Tuning a helical minibinder against a YbgC/FadM family thioesterase

A binder at this site had to cover exposed hydrophobic side chains on a set of β-strands while living alongside the charged and polar groups around them. Burying the first can pay well, but shielding the second from water without supplying a partner is costly. The surface belonged to a YbgC/FadM family acyl-CoA thioesterase from Alphaproteobacteria, and the binder was a helical protein of 64 residues. All structures and outcomes described here were predicted by computer, and none was measured.

Target sequence: MMNNRNDIPLDGWIDAETCAHIYPLKVQYEDTDAGGVVYHANYLSYAERARSAGFTLMDIDQRQRLSDGKAFVVAGVDIQYHKPARLGDVITVVTKTERMTGAQVILNQQVISADDINLATLIVKVVYATLDGRPIRLDMDVKNKILATMPPQNHDIHN

Starting binder: SKAFEGLSEEDLAIARKLQEILAKAKKKSLMKAFLEYIFENADKITPELLEAMIEVYEEAKRAH

In silico complex, binder last:
């Protein structure tokens, strides 16, 4: 029995072994087509929800930054679809930081079934920018929070 | 453990039931059992209870 069909009551957690952010969700009817298969576009929405939850977990205040005229924006997504998720599936979005540059965070996000099968893989380029689209450098607060919670797997040092 | 300190009796019962479920699960099924239990109890999970449930899950991983 499910009391909160479309809501996730938690921001996820950091896996102690991999330092990846784990965001659980359950596939809802609204996510699927008539055949009960998750519409391809909704994988992007799952990934976005996971990124937002991760920022909250890291105490990166996106609302305050937006009021200052600055936002994290998606500049590109590369997605590969491996296997379908279906209505009622319990899945996770597993997010790892691949690297940070002066103004960018490159994320690897995998949508994983409860049986540990990779359903989709995304590479997401997130850019810190002004509202009119001008890239700005990641401040030390953001960098330090990412390094403390989701350090890059390869430890890509920005120069 | 420290994660169980301060939990209500209801929250302790939820965490202990999870512990029992995961002890019976096979290693490859631990995440599935954990996630299913989270969603069965989603309306009851506070941040403090979630911390305890995550610790139960991590301990089960170490034990398997």
């Amino acid at each position: 029995m499910m009391n909160n069909r479309n809501d996730i009551p938690l921001d996820g957690w950091i896996d102690a072994e991999t330092c990846a952010h784990i965001y659980p969700l359950k596939v809802q009817y609204e996510d699927t087509d008539a055949g009960g298969v998750v519409y391809h576009a909704n994988y992007l929405s799952y990934a976005e929800r996971a990124r937002s939850a991760g920022f909250t977990l890291m105490d990166i205040d996106q609302r305050q930054r937006l009021s200052d005229g600055k936002a994290f924006v998606v500049a590109g997504v590369d997605i590969q679809y491996h296997k379908p998720a279906r209505l009622g599936d319990v899945i996770t979005v597993v997010t790892k930081t691949e690297r940070m540059t002066g103004a960018q965070v490159i994320l690897n996000q995998q949508v994983i079934s409860a049986d540990d099968i990779n359903l989709a893989t995304l590479i997401v380029k997130v850019v810190y920018a002004t509202l009119d689209g001008r890239p700005i450098r990641l401040d030390m607060d953001v960098k330090n929070k990412i390094l403390a919670t989701m350090p890059p797997q390869n430890h890509d040092i920005h120069n | 453990s420290k994660a169980f300190e301060g939990l209500s009796e209801e929250d302790l019962a939820i965490a202990r039931k999870l512990q029992e479920i995961l002890a019976k699960a096979k290693k490859k099924s631990l995440m599935k059992a954990f996630l299913e239990y989270i969603f069965e109890n989603a309306d009851k999970i506070t941040p403090e209870l979630l911390e305890a449930m995550i610790e139960v899950y991590e301990e089960a991983k170490r034990a398997h």

In the starting model, the binder's Met31, Phe34 and Ile38 on helix 2 and Ile54 on helix 3 gathered around the target's Trp13. Binder Leu35 and Phe39 covered a strand patch that included target Pro24 and Val90, while binder Lys32 and Lys61 paired with target Asp115 and Asp15, respectively. Each round applied changes to the best design so far and was judged against it.

Round 1. Once p.Lys32Leu and p.Glu58Asp were introduced, the predicted interaction between binder and target weakened sharply. Lys32 had rested on the target's Ala114 and formed a salt bridge with Asp115, which leucine cannot do. Glu58, on helix 3, had sat near the like-charged target Asp15, and aspartate kept that charge. The lost bridge was a plausible cause, but the variant had no reliable pose in which to check. Both changes were dropped.

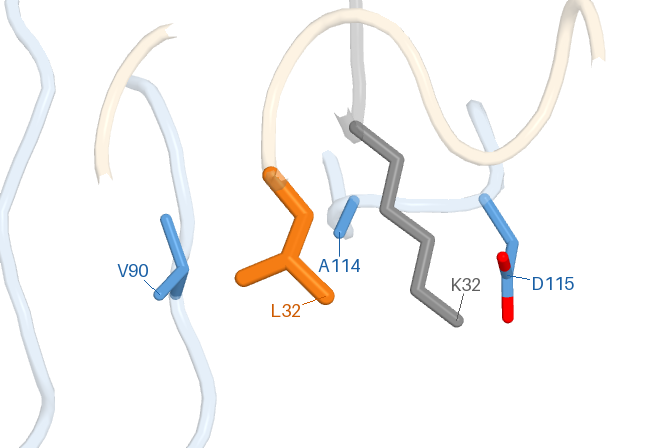
The p.Lys32Leu site with target Val90, Ala114 and Asp115; in all close-ups the old side chain is gray, the new one orange and the target's residues blue. These views use one predicted model apiece and draw its polar contacts as dashes; the text follows the consensus of the predictions, so the two can differ.

Round 2. For binding to the target, p.Phe39Leu with p.Ile54Tyr was predicted to be highly detrimental. Phe39 had spread across the target's Ile8, Pro24, Leu25, Lys26 and Val90, and Ile54 had leaned on Trp13. Leucine may have covered too little of the first patch, or tyrosine may have crowded the second. The model could not place the variant with confidence, and the starting design stayed.

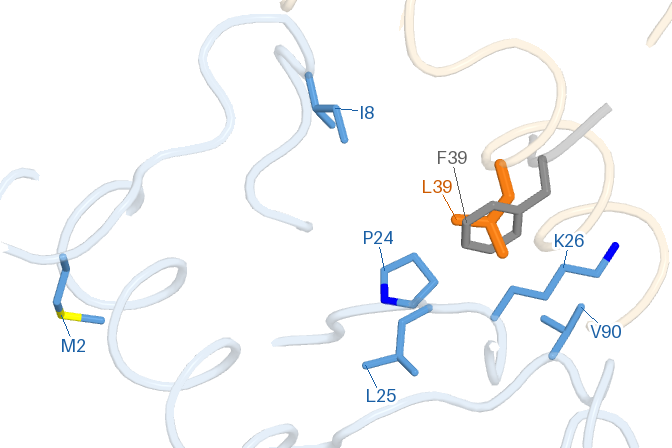
The p.Phe39Leu site with target Ile8, Pro24, Leu25, Lys26 and Val90.

Round 3. For the p.Ile38Phe variant, binding to the target probably deteriorated a great deal. Ile38 had been one of the helix 2 residues against the target's Trp13, and this change alone left no dependable pose. Aromatic rings often pair well with tryptophan, but this position seemingly lacked room for one. Isoleucine was kept.

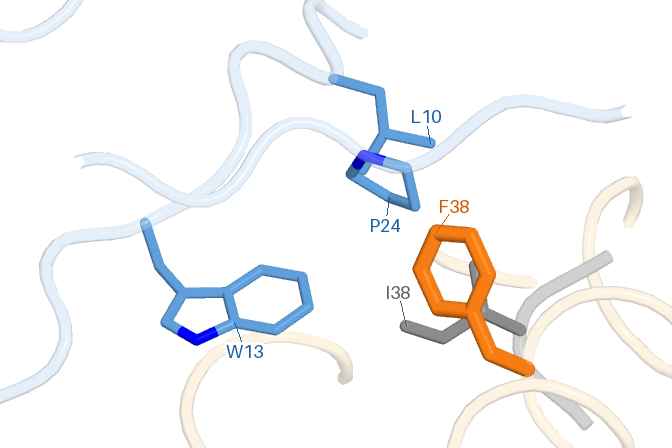
The p.Ile38Phe site with target Leu10, Trp13 and Pro24.

Round 4. The change p.Met31Lys was expected to strengthen the complex with the target. Met31 had lain against the target's Trp13, whereas lysine formed a salt bridge with Asp116 in a nearby loop. The binder shifted, bringing its Leu35 onto target Ala114 and breaking the bridge between its Lys32 and target Asp115. A long, positive side chain apparently suited this acidic edge, although the repositioning may also have contributed. This variant became the best design so far.

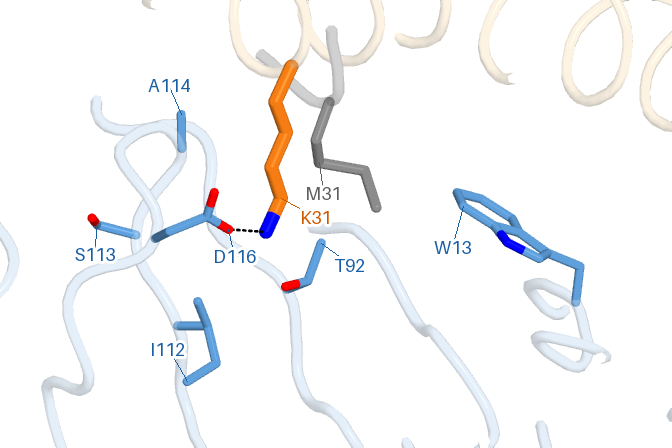
The p.Met31Lys site with target Trp13, Thr92, Ser113, Ala114 and Asp116.

Round 5. With p.Leu35Met and p.Glu36Asp in place, the modelled interaction weakened severely. Leu35 had nestled among the target's Val90, Thr92 and Ala114, while Glu36 had only grazed Val90. Methionine is hydrophobic too, but its flexible, unbranched chain may have fitted less snugly than leucine. No convincing pose emerged, the two effects could not be separated, and neither change was kept.

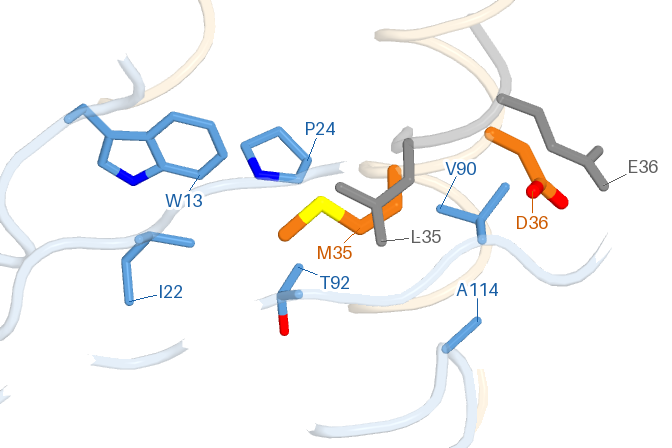
The p.Leu35Met and p.Glu36Asp sites with target Pro24, Val90, Thr92 and Ala114.

Round 6. The pairing of p.Glu10Met and p.Leu35Ala was computed to be very harmful to binding. Binder Glu10, on helix 1, had formed a salt bridge with the target's Arg5, and methionine removed the necessary charge. Alanine removed most of the side chain that had covered target Val90, Thr92 and Ala114. Either loss could explain why the binder found no settled placement. The round 4 design remained the best so far.

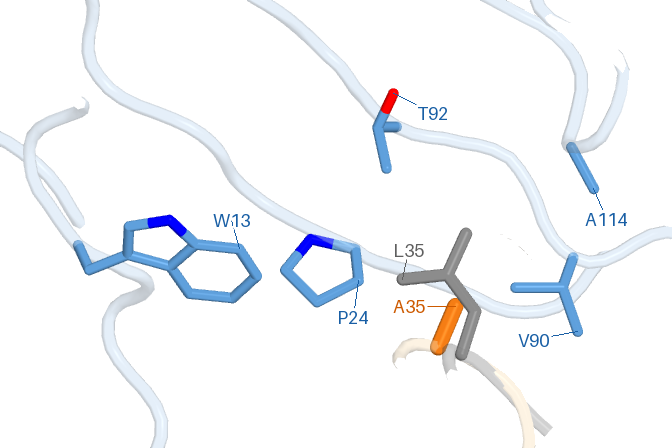
The p.Leu35Ala site with target Val90, Thr92 and Ala114.

Round 7. For the variant carrying p.Lys32Arg and p.Ile54Val, binding probably improved. Arg32 kept the contact with the target's Ala114 and restored the salt bridge to Asp115, perhaps through the longer reach of its guanidinium group. The smaller Val54 still touched target Trp13, and binder Lys31 gained a hydrogen bond to the backbone of target Ser113. The recovered bridge was an attractive explanation, but neither change was tested alone. Both were carried forward.

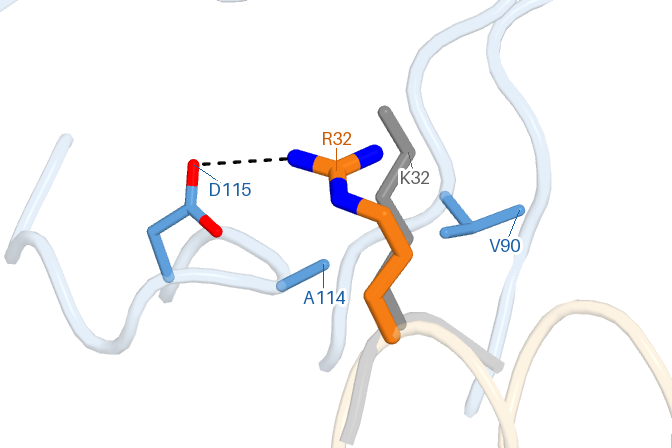
The p.Lys32Arg site with target Val90, Ala114 and Asp115.

Round 8. Together, p.Glu36Lys and p.Asp43Pro were expected to weaken the complex greatly. Glu36 now rested on the target's Val90, and lysine held no lasting contact in its place. Position 43 stayed clear of the target as either residue. The contacts hardly explained so large a drop, though proline, lacking a backbone amide hydrogen, may have disturbed the end of helix 2. The pair was discarded.

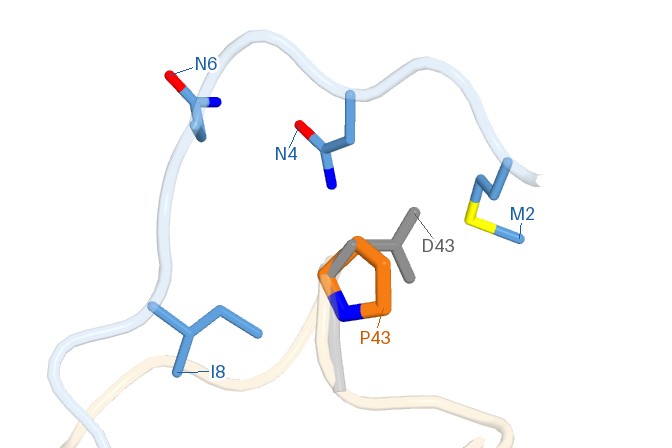
The p.Asp43Pro site with target Met2, Asn4, Asn6 and Ile8.

Round 9. When p.Arg32Tyr and p.Phe39Arg were introduced, the predicted interaction became far weaker. Tyrosine could not replace the charge that Arg32 had offered the target's Asp115. Arginine at 39 put a positive charge where a ring had covered target Pro24, Leu25, Lys26 and Val90, a largely nonpolar patch with a positive group of its own. Both mismatches were inferred, since the pose was too uncertain to read. The round 7 design stood.

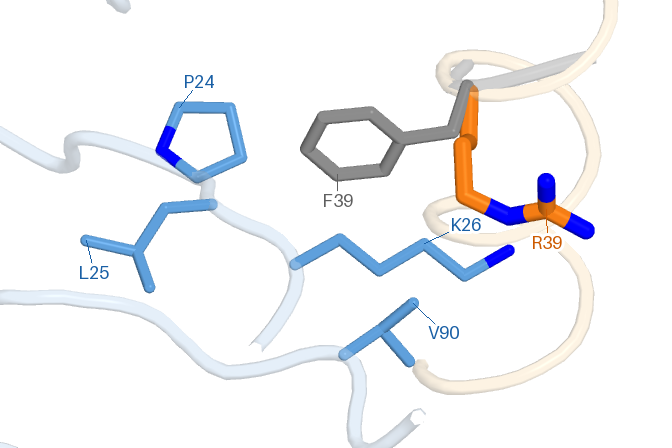
The p.Phe39Arg site with target Pro24, Leu25, Lys26 and Val90, with the variant laid onto the earlier design's pose.

Round 10. For predicted binding, p.Phe39Trp with p.Pro47Trp was strongly detrimental. Trp39 reached the target's Ile8 and kept Leu25, Lys26 and Val90, but gave up Pro24. Trp47, on helix 3, touched target Leu10, where proline had made no steady contact. Binder Lys61 gained a bridge to target Asp15, yet Lys31 lost its hold on target Ser113 and Ala114. The bulky rings may have bought new contacts at the expense of the existing fit. Neither was retained.

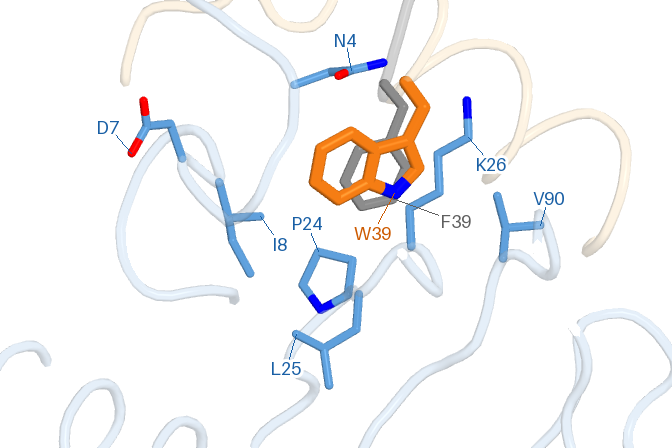
The p.Phe39Trp site with target Ile8, Pro24, Leu25, Lys26 and Val90.

Round 11. For the variant with p.Ser8Glu and p.Thr46Gln, binding probably persisted about unchanged. Both positions lay in binder loops and had no regular contact with the target before or after, so exchanging polar side chains there presumably cost little. Binder Pro47 came to rest on target Leu10, without evident benefit. The round 7 design remained the best so far.

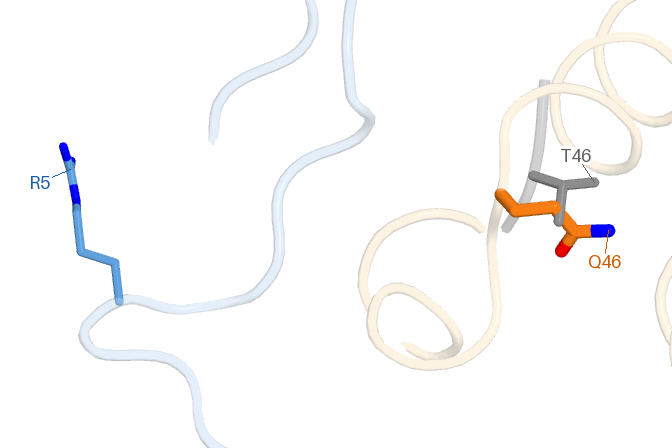
The p.Thr46Gln site with target Arg5.

Round 12. The combination of p.Glu10Arg and p.Phe39Tyr was expected to make the complex much weaker. Binder position 10 now made no stable target contact with either charge. Tyr39 touched the target's Asn6 and Lys26 but left Pro24, Leu25 and Val90, suggesting that its hydroxyl sat poorly on the nonpolar patch. An indirect effect of the charge reversal could not be excluded. Both changes were set aside.

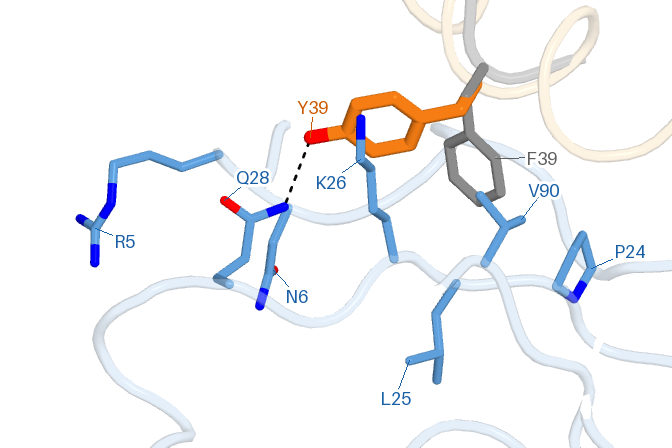
The p.Phe39Tyr site with target Asn6, Pro24, Leu25, Lys26 and Val90.

Round 13. Once p.Asp11Gln and p.Lys31Phe were introduced, the computed interaction weakened drastically. Binder position 11, on helix 1, stayed out of the interface. Lys31 had bridged to the target's Asp116, hydrogen-bonded to the Ser113 backbone and lain on Ala114, whereas phenylalanine only touched Thr92, and the binder moved. As with the original methionine, a nonpolar side chain apparently left this polar edge unsatisfied. The variant was not taken further.

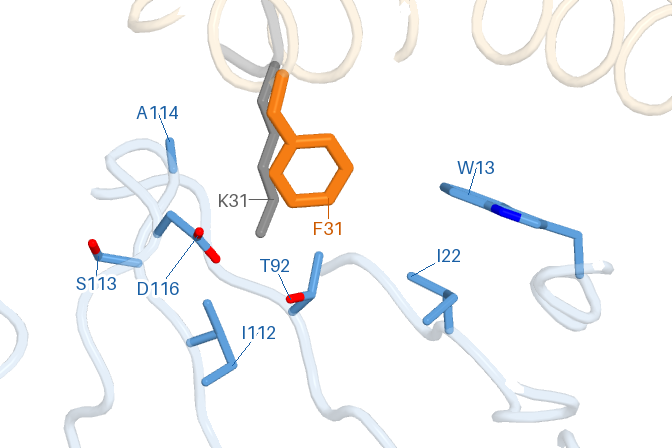
The p.Lys31Phe site with target Thr92, Ser113, Ala114 and Asp116.

Round 14. For binding to the target, p.Asp11Glu with p.Ile45Val was predicted to be roughly neutral. Binder position 11 kept its charge and again made no steady contact. In a binder loop, Ile45 had brushed the target's Ile8 and Leu10, while valine settled on Leu10. Such conservative exchanges at the margin seemed to matter little, and the round 7 design was kept.

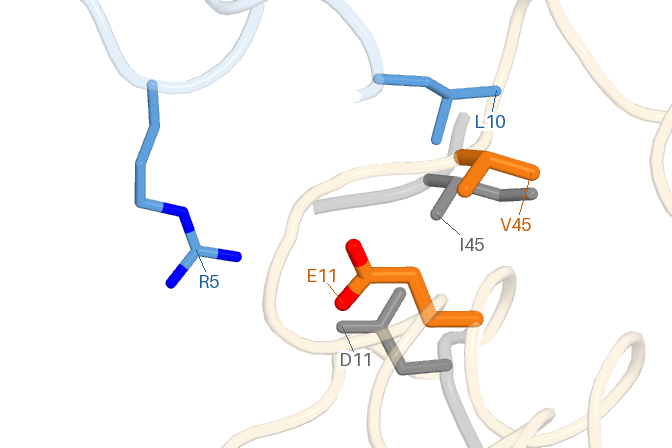
The p.Ile45Val and p.Asp11Glu sites with target Arg5 and Leu10.

Round 15. For the variant with p.Leu35Tyr and p.Leu50Ser, binding probably deteriorated severely, and no trustworthy pose was found. Tyrosine may have been too large for the place that Leu35 had filled among the target's Val90, Thr92 and Ala114. Serine, small and polar, could hardly replace the hydrophobic contact of Leu50 with target Trp13. Either could have been responsible, and both were dropped.

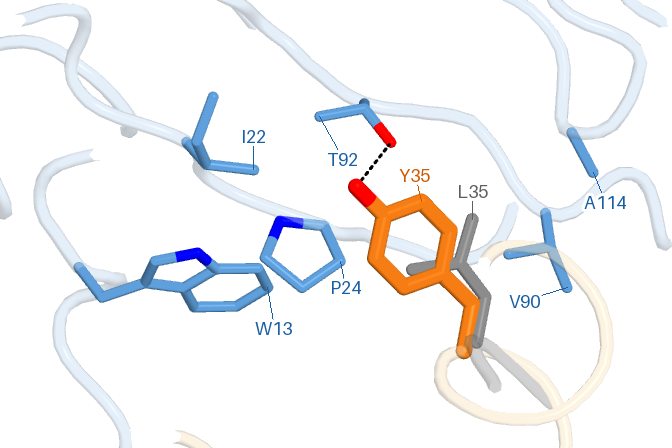
The p.Leu35Tyr site with target Val90, Thr92 and Ala114.

Round 16. Together, p.Ala42Gln and p.Leu50Phe were expected to strengthen the complex. Leu50 had touched the target's Trp13, while phenylalanine extended across Leu10, Gly12 and Trp13, plausibly because glycine leaves room for a flat ring. Gln42 just skimmed target Arg5 and Ile8, where alanine had made no steady contact. Binder Ile38 left Trp13 as Tyr57 joined it, Lys31 settled on target Thr92, and Lys61 paired with target Asp15. The broader packing pointed to Phe50, though its effect was not isolated. Both changes were kept.

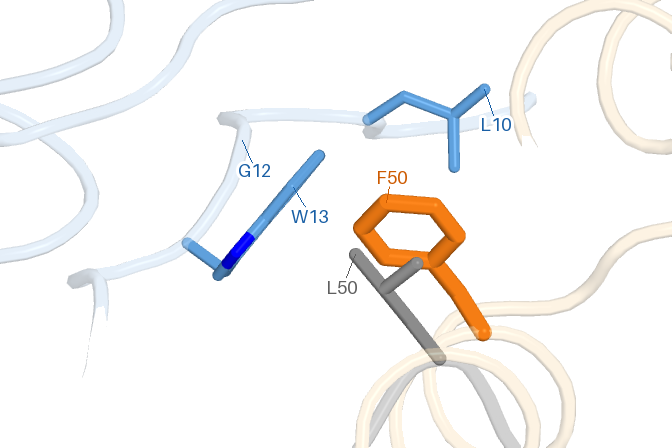
The p.Leu50Phe site with target Leu10, Gly12 and Trp13.

The round 16 design was the best overall, carrying p.Met31Lys, p.Lys32Arg, p.Ala42Gln, p.Leu50Phe and p.Ile54Val. Its interface was modelled with confidence, and its predicted binding was far better than that of the starting design.

Final binder: SKAFEGLSEEDLAIARKLQEILAKAKKKSLKRAFLEYIFENQDKITPELFEAMVEVYEEAKRAH

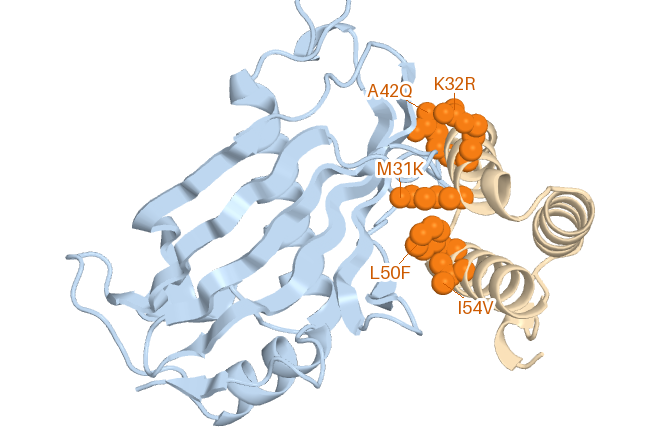
The whole final complex, with the target pale blue, the binder pale orange and the side chains that differ from the start as orange spheres.

The predictions favored closely fitted hydrophobic side chains flanked by positive charges. On the target's Trp13, the final binder placed Phe34, Phe50, Val54 and Tyr57, with the ring at 50 also covering Leu10 and Gly12. Leucine at 35 suited target Val90, Thr92 and Ala114, and phenylalanine at 39 suited the patch from Pro24 to Lys26 with Val90. Every replacement at those two positions fared much worse, although always alongside a second change. The target's acidic groups called for long, basic partners: Lys31 for Asp116, with a final hydrogen bond to Thr92, Arg32 for Asp115, and Lys61 for Asp15.

The models argued against a ring at 38 and, less directly, against uncharged residues at 31 or 32, a change of size or polarity at 35 or 39, serine at 50 and proline within helix 2. Mild exchanges in the binder's loops made little predicted difference, and extra contacts did not by themselves mean a better design.